Student: The target is a GatB/YqeY domain-containing protein from Bradymonadales.

Target sequence: MASIFERIQDETKDAMRARDTERATALRMLTSALKNKQIDLRRELTDEDAIDVLSTEAKKRREASEAYRTGGRDELADKEERELHLVEKYLPQQLTDAEASAIVAEAITESGAESRRDMGKVMAVVMPRLKGRYDGSKVKDLVMAKLD

Starting minibinder: SRRRRRRRRAKQILREIVEEAGRIPIKSEGFRAFIEQVKALYRKFQAGEADERDEKKAHLYEYMFQRSLAQ

Tutor: The structures and binding effects we discuss are all computed, and none has been checked by experiment.

Student: What does I24V do in the binder?

Tutor: Predicted affinity is essentially unchanged. I24 sits in a loop, and neither it nor the smaller valine keeps a steady contact with the target. The starting design remains the current lead.

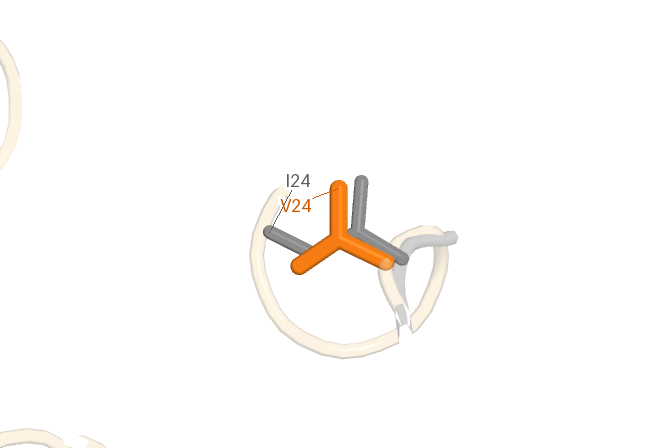
Binder replacement I24V has no target residue near enough to draw; close-ups show the old side chain in gray, the new in orange and target residues in blue. Only one of the repeated predictions is pictured each time, with dashes for its possible hydrogen bonds; some don't hold up in repeat predictions, and the text doesn't count them.

Student: What about L60R?

Tutor: It is predicted to weaken binding. Binder L60, in helix 3, rests against target E63 and A64, whereas arginine keeps only the contact with E63. A neighboring glutamate might seem to invite a positive charge, but no salt bridge appears, and leucine's nonpolar packing probably serves better.

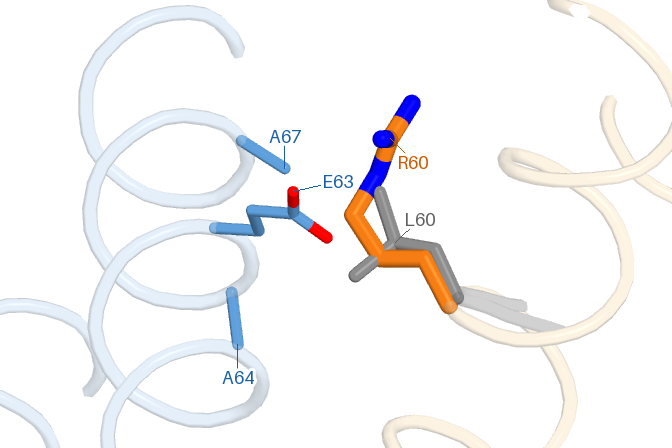
L60R is shown with target E63, A64 and A67.

Student: How does M64A fare?

Tutor: Predicted affinity is much lower. Binder M64, also in helix 3, lies against target A67 and Y68. The alanine variant has no reliable pose, so its contacts are unknown, but a methyl group is probably too short to fill methionine's space.

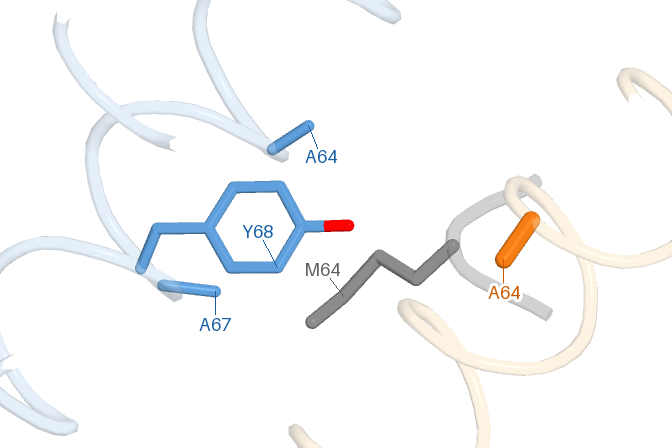
M64A is shown with target A64, A67 and Y68.

Student: And K44R?

Tutor: It is expected to make little difference. This replacement in binder helix 2 preserves the positive charge, and neither side chain engages the target consistently. The current lead stays.

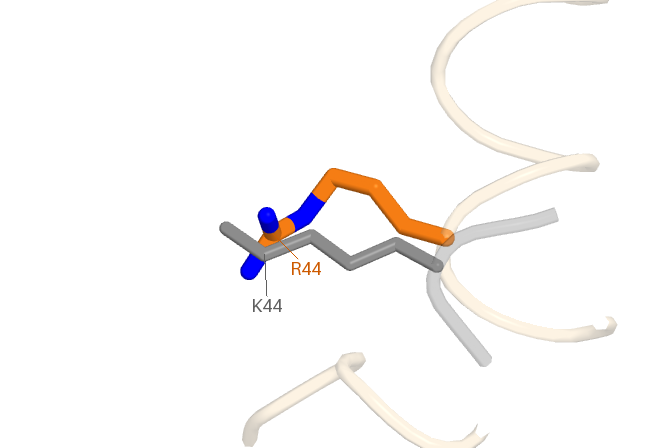
K44R is shown with no target residue close enough to draw.

Student: What happens with R67H?

Tutor: It is expected to hurt badly. From helix 3, binder R67 forms salt bridges with target E80 and E83, despite the like charges of target R61 and K79 nearby. Histidine is shorter and mostly neutral, so it probably cannot supply those bridges, though this variant cannot be placed with confidence.

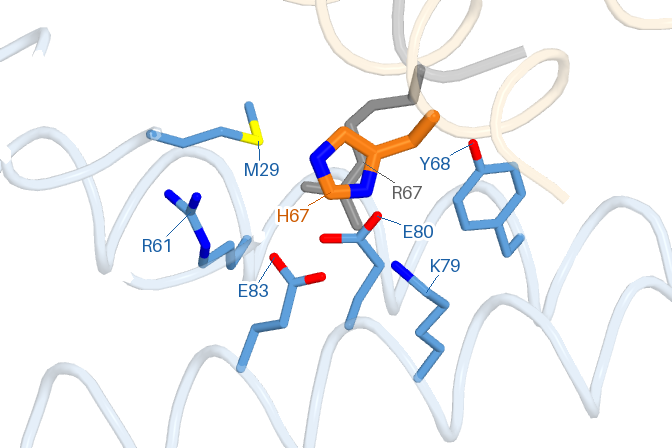
R67H is shown with target M29, R61, Y68, K79, E80 and E83.

Student: What if the charge is reversed, with R67E?

Tutor: That is predicted to weaken binding sharply, again without a trustworthy pose. Glutamate could in principle suit target R61 and K79, but it would face E80 and E83, where arginine makes its salt bridges. I infer that the acidic pair matters more.

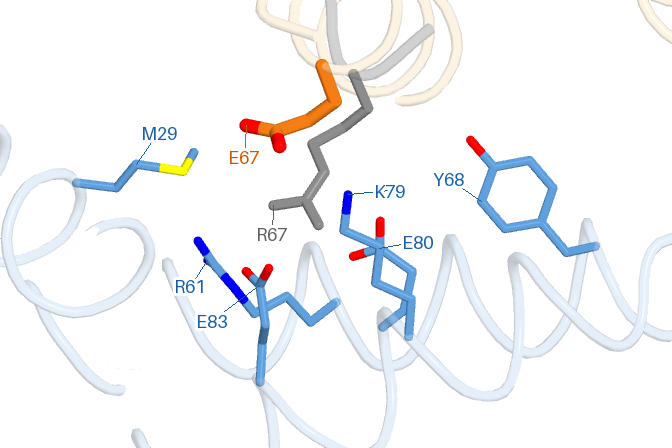
R67E is laid onto the earlier design's pose, with target M29, R61, Y68, K79, E80 and E83.

Student: What does a larger residue do, as in M64Y?

Tutor: Predicted affinity is far lower, and no dependable pose emerges. Methionine's flexible chain fits against target A67 and Y68, where a broad, rigid ring may not. Taken with alanine, this suggests that shape matters as well as size.

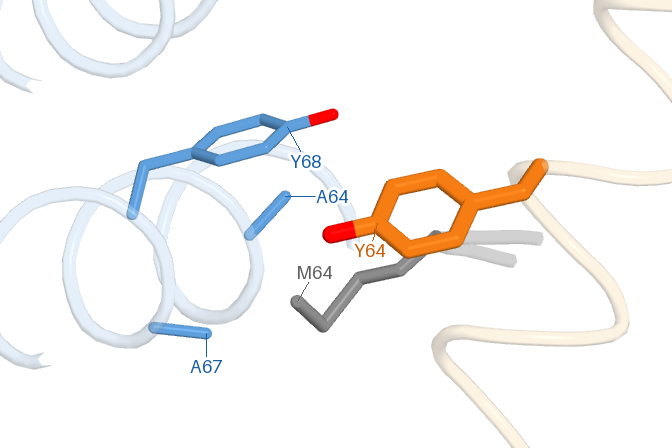
M64Y is shown with target A64, A67 and Y68.

Student: How about Y63H?

Tutor: It is expected to hurt. Binder Y63, in helix 3, packs against target K60, A64 and E80 and forms a hydrogen bond to E80. Histidine keeps both interactions with E80 but trades K60 and A64 for target R61. Binder M64 gains contact with target A64, and binder R67 with target K79, yet these apparently do not compensate for losing the larger ring's fit.

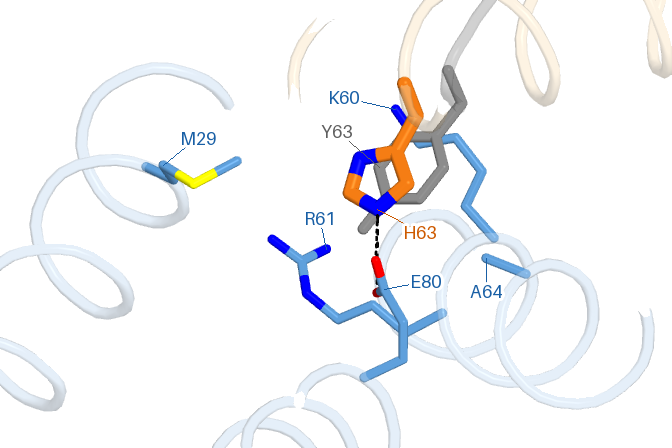
Y63H is shown with target M29, K60, R61, A64 and E80.

Student: What is the result of P25E?

Tutor: Predicted affinity is higher, and this variant becomes the current lead. Neither proline nor glutamate holds a steady target contact from this binder loop, so the contacts do not explain the gain. A change in loop flexibility or overall charge is only a possibility.

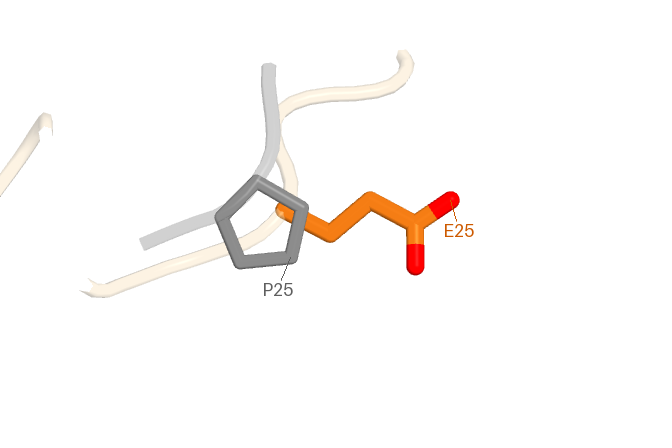
P25E is shown with no target residue close enough to draw.

Student: On that background, what does F31Y do?

Tutor: It is predicted to weaken binding. Binder F31, in helix 2, only grazes target R73, and tyrosine does the same. The added hydroxyl gains no evident target partner, but the reason for the loss is unclear.

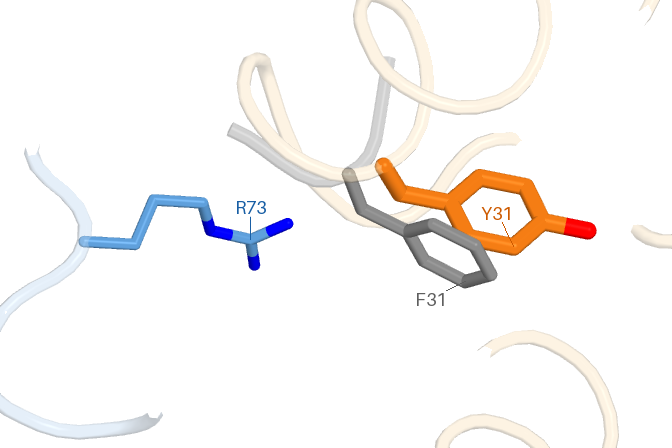
F31Y is shown with target R73.

Student: And removing a hydroxyl, with Y63F?

Tutor: Predicted affinity is much lower. Phenylalanine still packs against target K60 and A64 and adds R61, but it loses both the packing and the hydrogen bond with E80. Binder R67 now leans on target E80, without rescuing the variant. Histidine keeps that hydrogen bond and costs less, which suggests the bond is especially valuable.

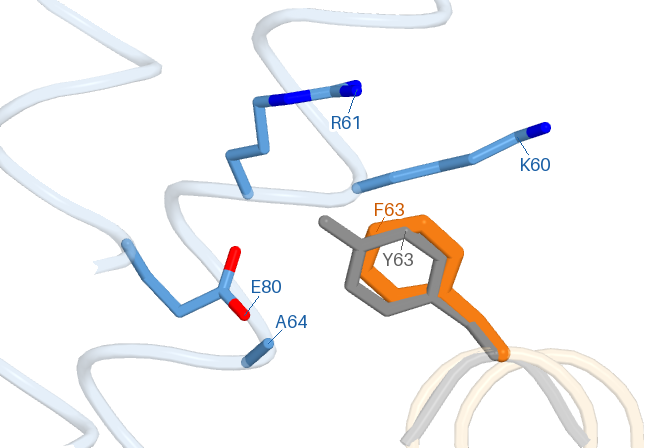
Y63F is shown with target K60, R61, A64 and E80.

Student: Where does M64V land?

Tutor: It is expected to hurt severely, and its pose is uncertain. Valine is nonpolar, but it is short, branches near the backbone and favors helices less than methionine does. It may be unable to reach across target A67 and Y68.

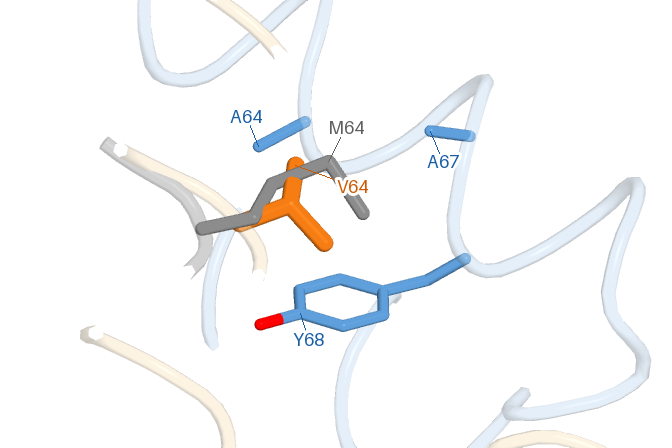
M64V is shown with target A64, A67 and Y68.

Student: What about R67F?

Tutor: This replacement is predicted to weaken binding. In the current lead, binder R67 touches target M29 as well as bridging to E80 and E83. With phenylalanine, the binder takes a different pose and the ring meets target M16 and R28. That packing seems a poor exchange for the salt bridges.

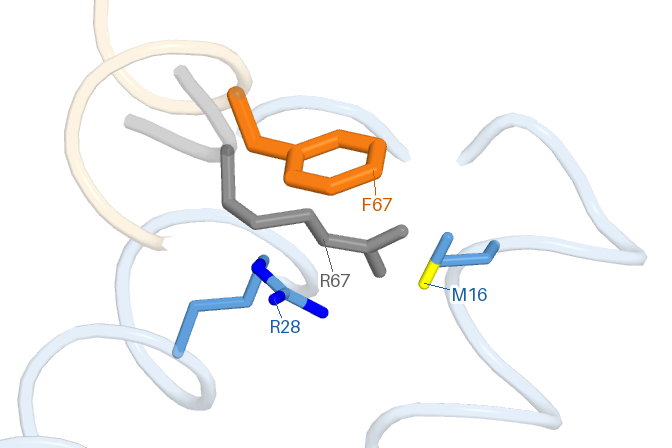
R67F is shown with target M16 and R28, with the old binder laid onto the new pose.

Student: How does M64S compare with the current lead?

Tutor: Its predicted affinity is far lower, with no convincing pose to inspect. Serine is small and polar, so it would offer little of the nonpolar surface that methionine lays against target A67 and Y68.

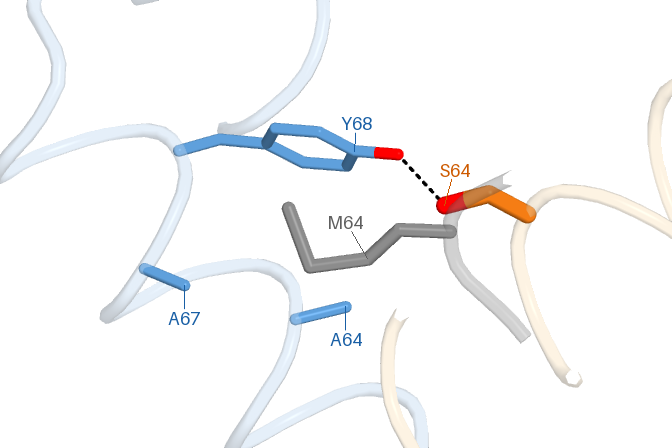
M64S is shown with target A64, A67 and Y68.

Student: What does D54S do?

Tutor: It is predicted to strengthen binding, so it joins P25E in the current lead. It removes a negative charge from binder helix 3, but neither aspartate nor serine has a lasting target contact there. The contacts leave this gain unexplained.

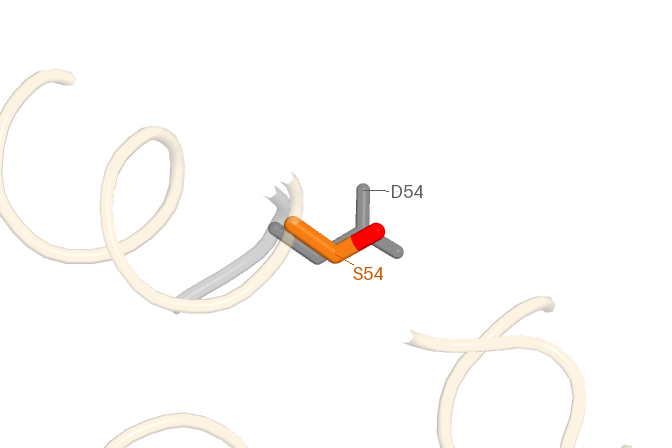
D54S is shown with no target residue close enough to draw.

Student: And R67A?

Tutor: Predicted affinity is lower. The salt bridges to target E80 and E83 disappear, and the binder shifts to another pose, with alanine against target R28. Since every replacement here either changes the pose or leaves it uncertain, arginine probably helps fix the binder's position.

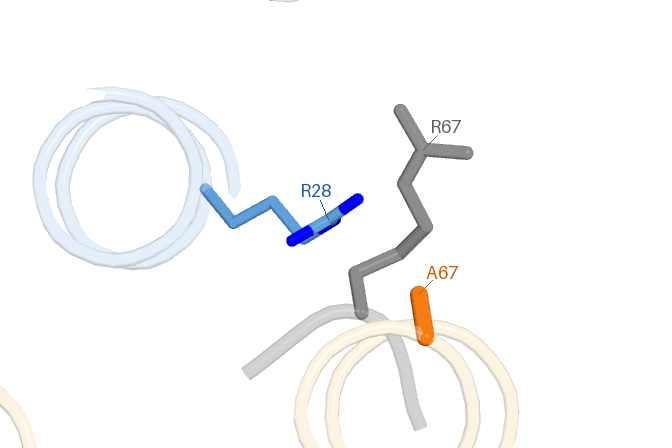
R67A is shown with target R28, with the old binder laid onto the new pose.

Student: What happens with S68D?

Tutor: It is expected to help, and it is carried into the current lead. Binder S68, in helix 3, makes a hydrogen bond to R73 in a target loop. Aspartate forms a salt bridge with that arginine instead, so the gain plausibly comes from adding charge attraction to an existing polar contact.

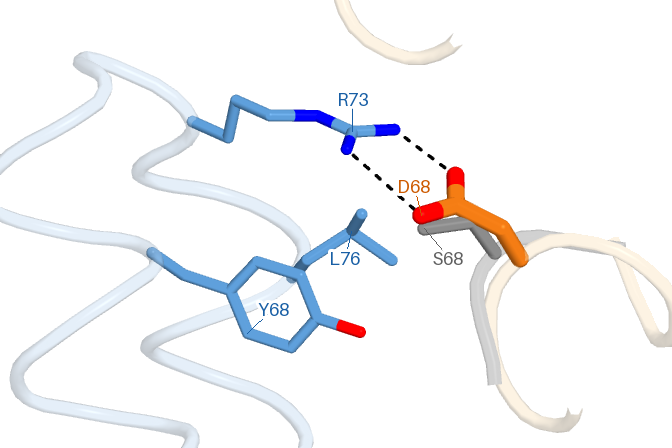
S68D is shown with target Y68, R73 and L76.

Student: Which design comes out best overall?

Tutor: It is P25E+D54S+S68D, with much higher predicted affinity than the starting design and a confidently modeled interface.

Final sequence: SRRRRRRRRAKQILREIVEEAGRIEIKSEGFRAFIEQVKALYRKFQAGEADERSEKKAHLYEYMFQRDLAQ

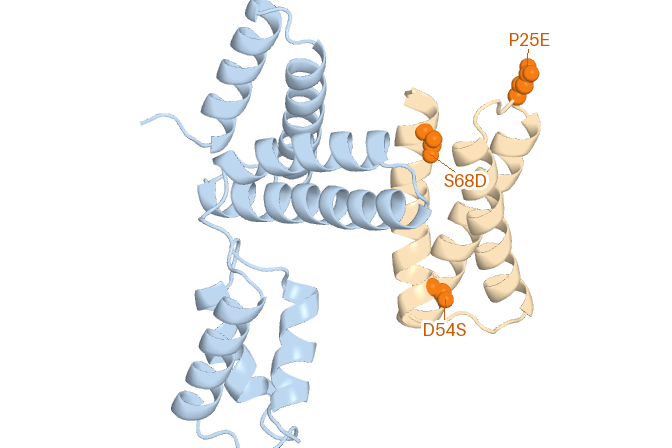
The whole final complex shows the target in pale blue, the binder in pale orange and the side chains that differ from the start as orange spheres.

Student: So what does this target want from a binder?

Tutor: The predictions favor an interface carried by binder helix 3. They favor leucine at 60 against target E63 and A64, and tyrosine at 63, combining ring packing with a hydrogen bond to target E80. Binder position 64 suits methionine, long, flexible and nonpolar, against target A67 and Y68. In the final model its backbone also forms a hydrogen bond to that tyrosine, and binder Q71 rests on target L76.

Charges do best when matched locally: arginine at binder 67 for target E80 and E83, and aspartate at binder 68 for target R73. Binder E25 and S54 are favored too, and phenylalanine over tyrosine at 31, for reasons the contacts do not reveal. Above all, the predictions argue against small or bulky aromatic residues at binder 64, losing the hydrogen bond at 63, and giving up the arginine at 67.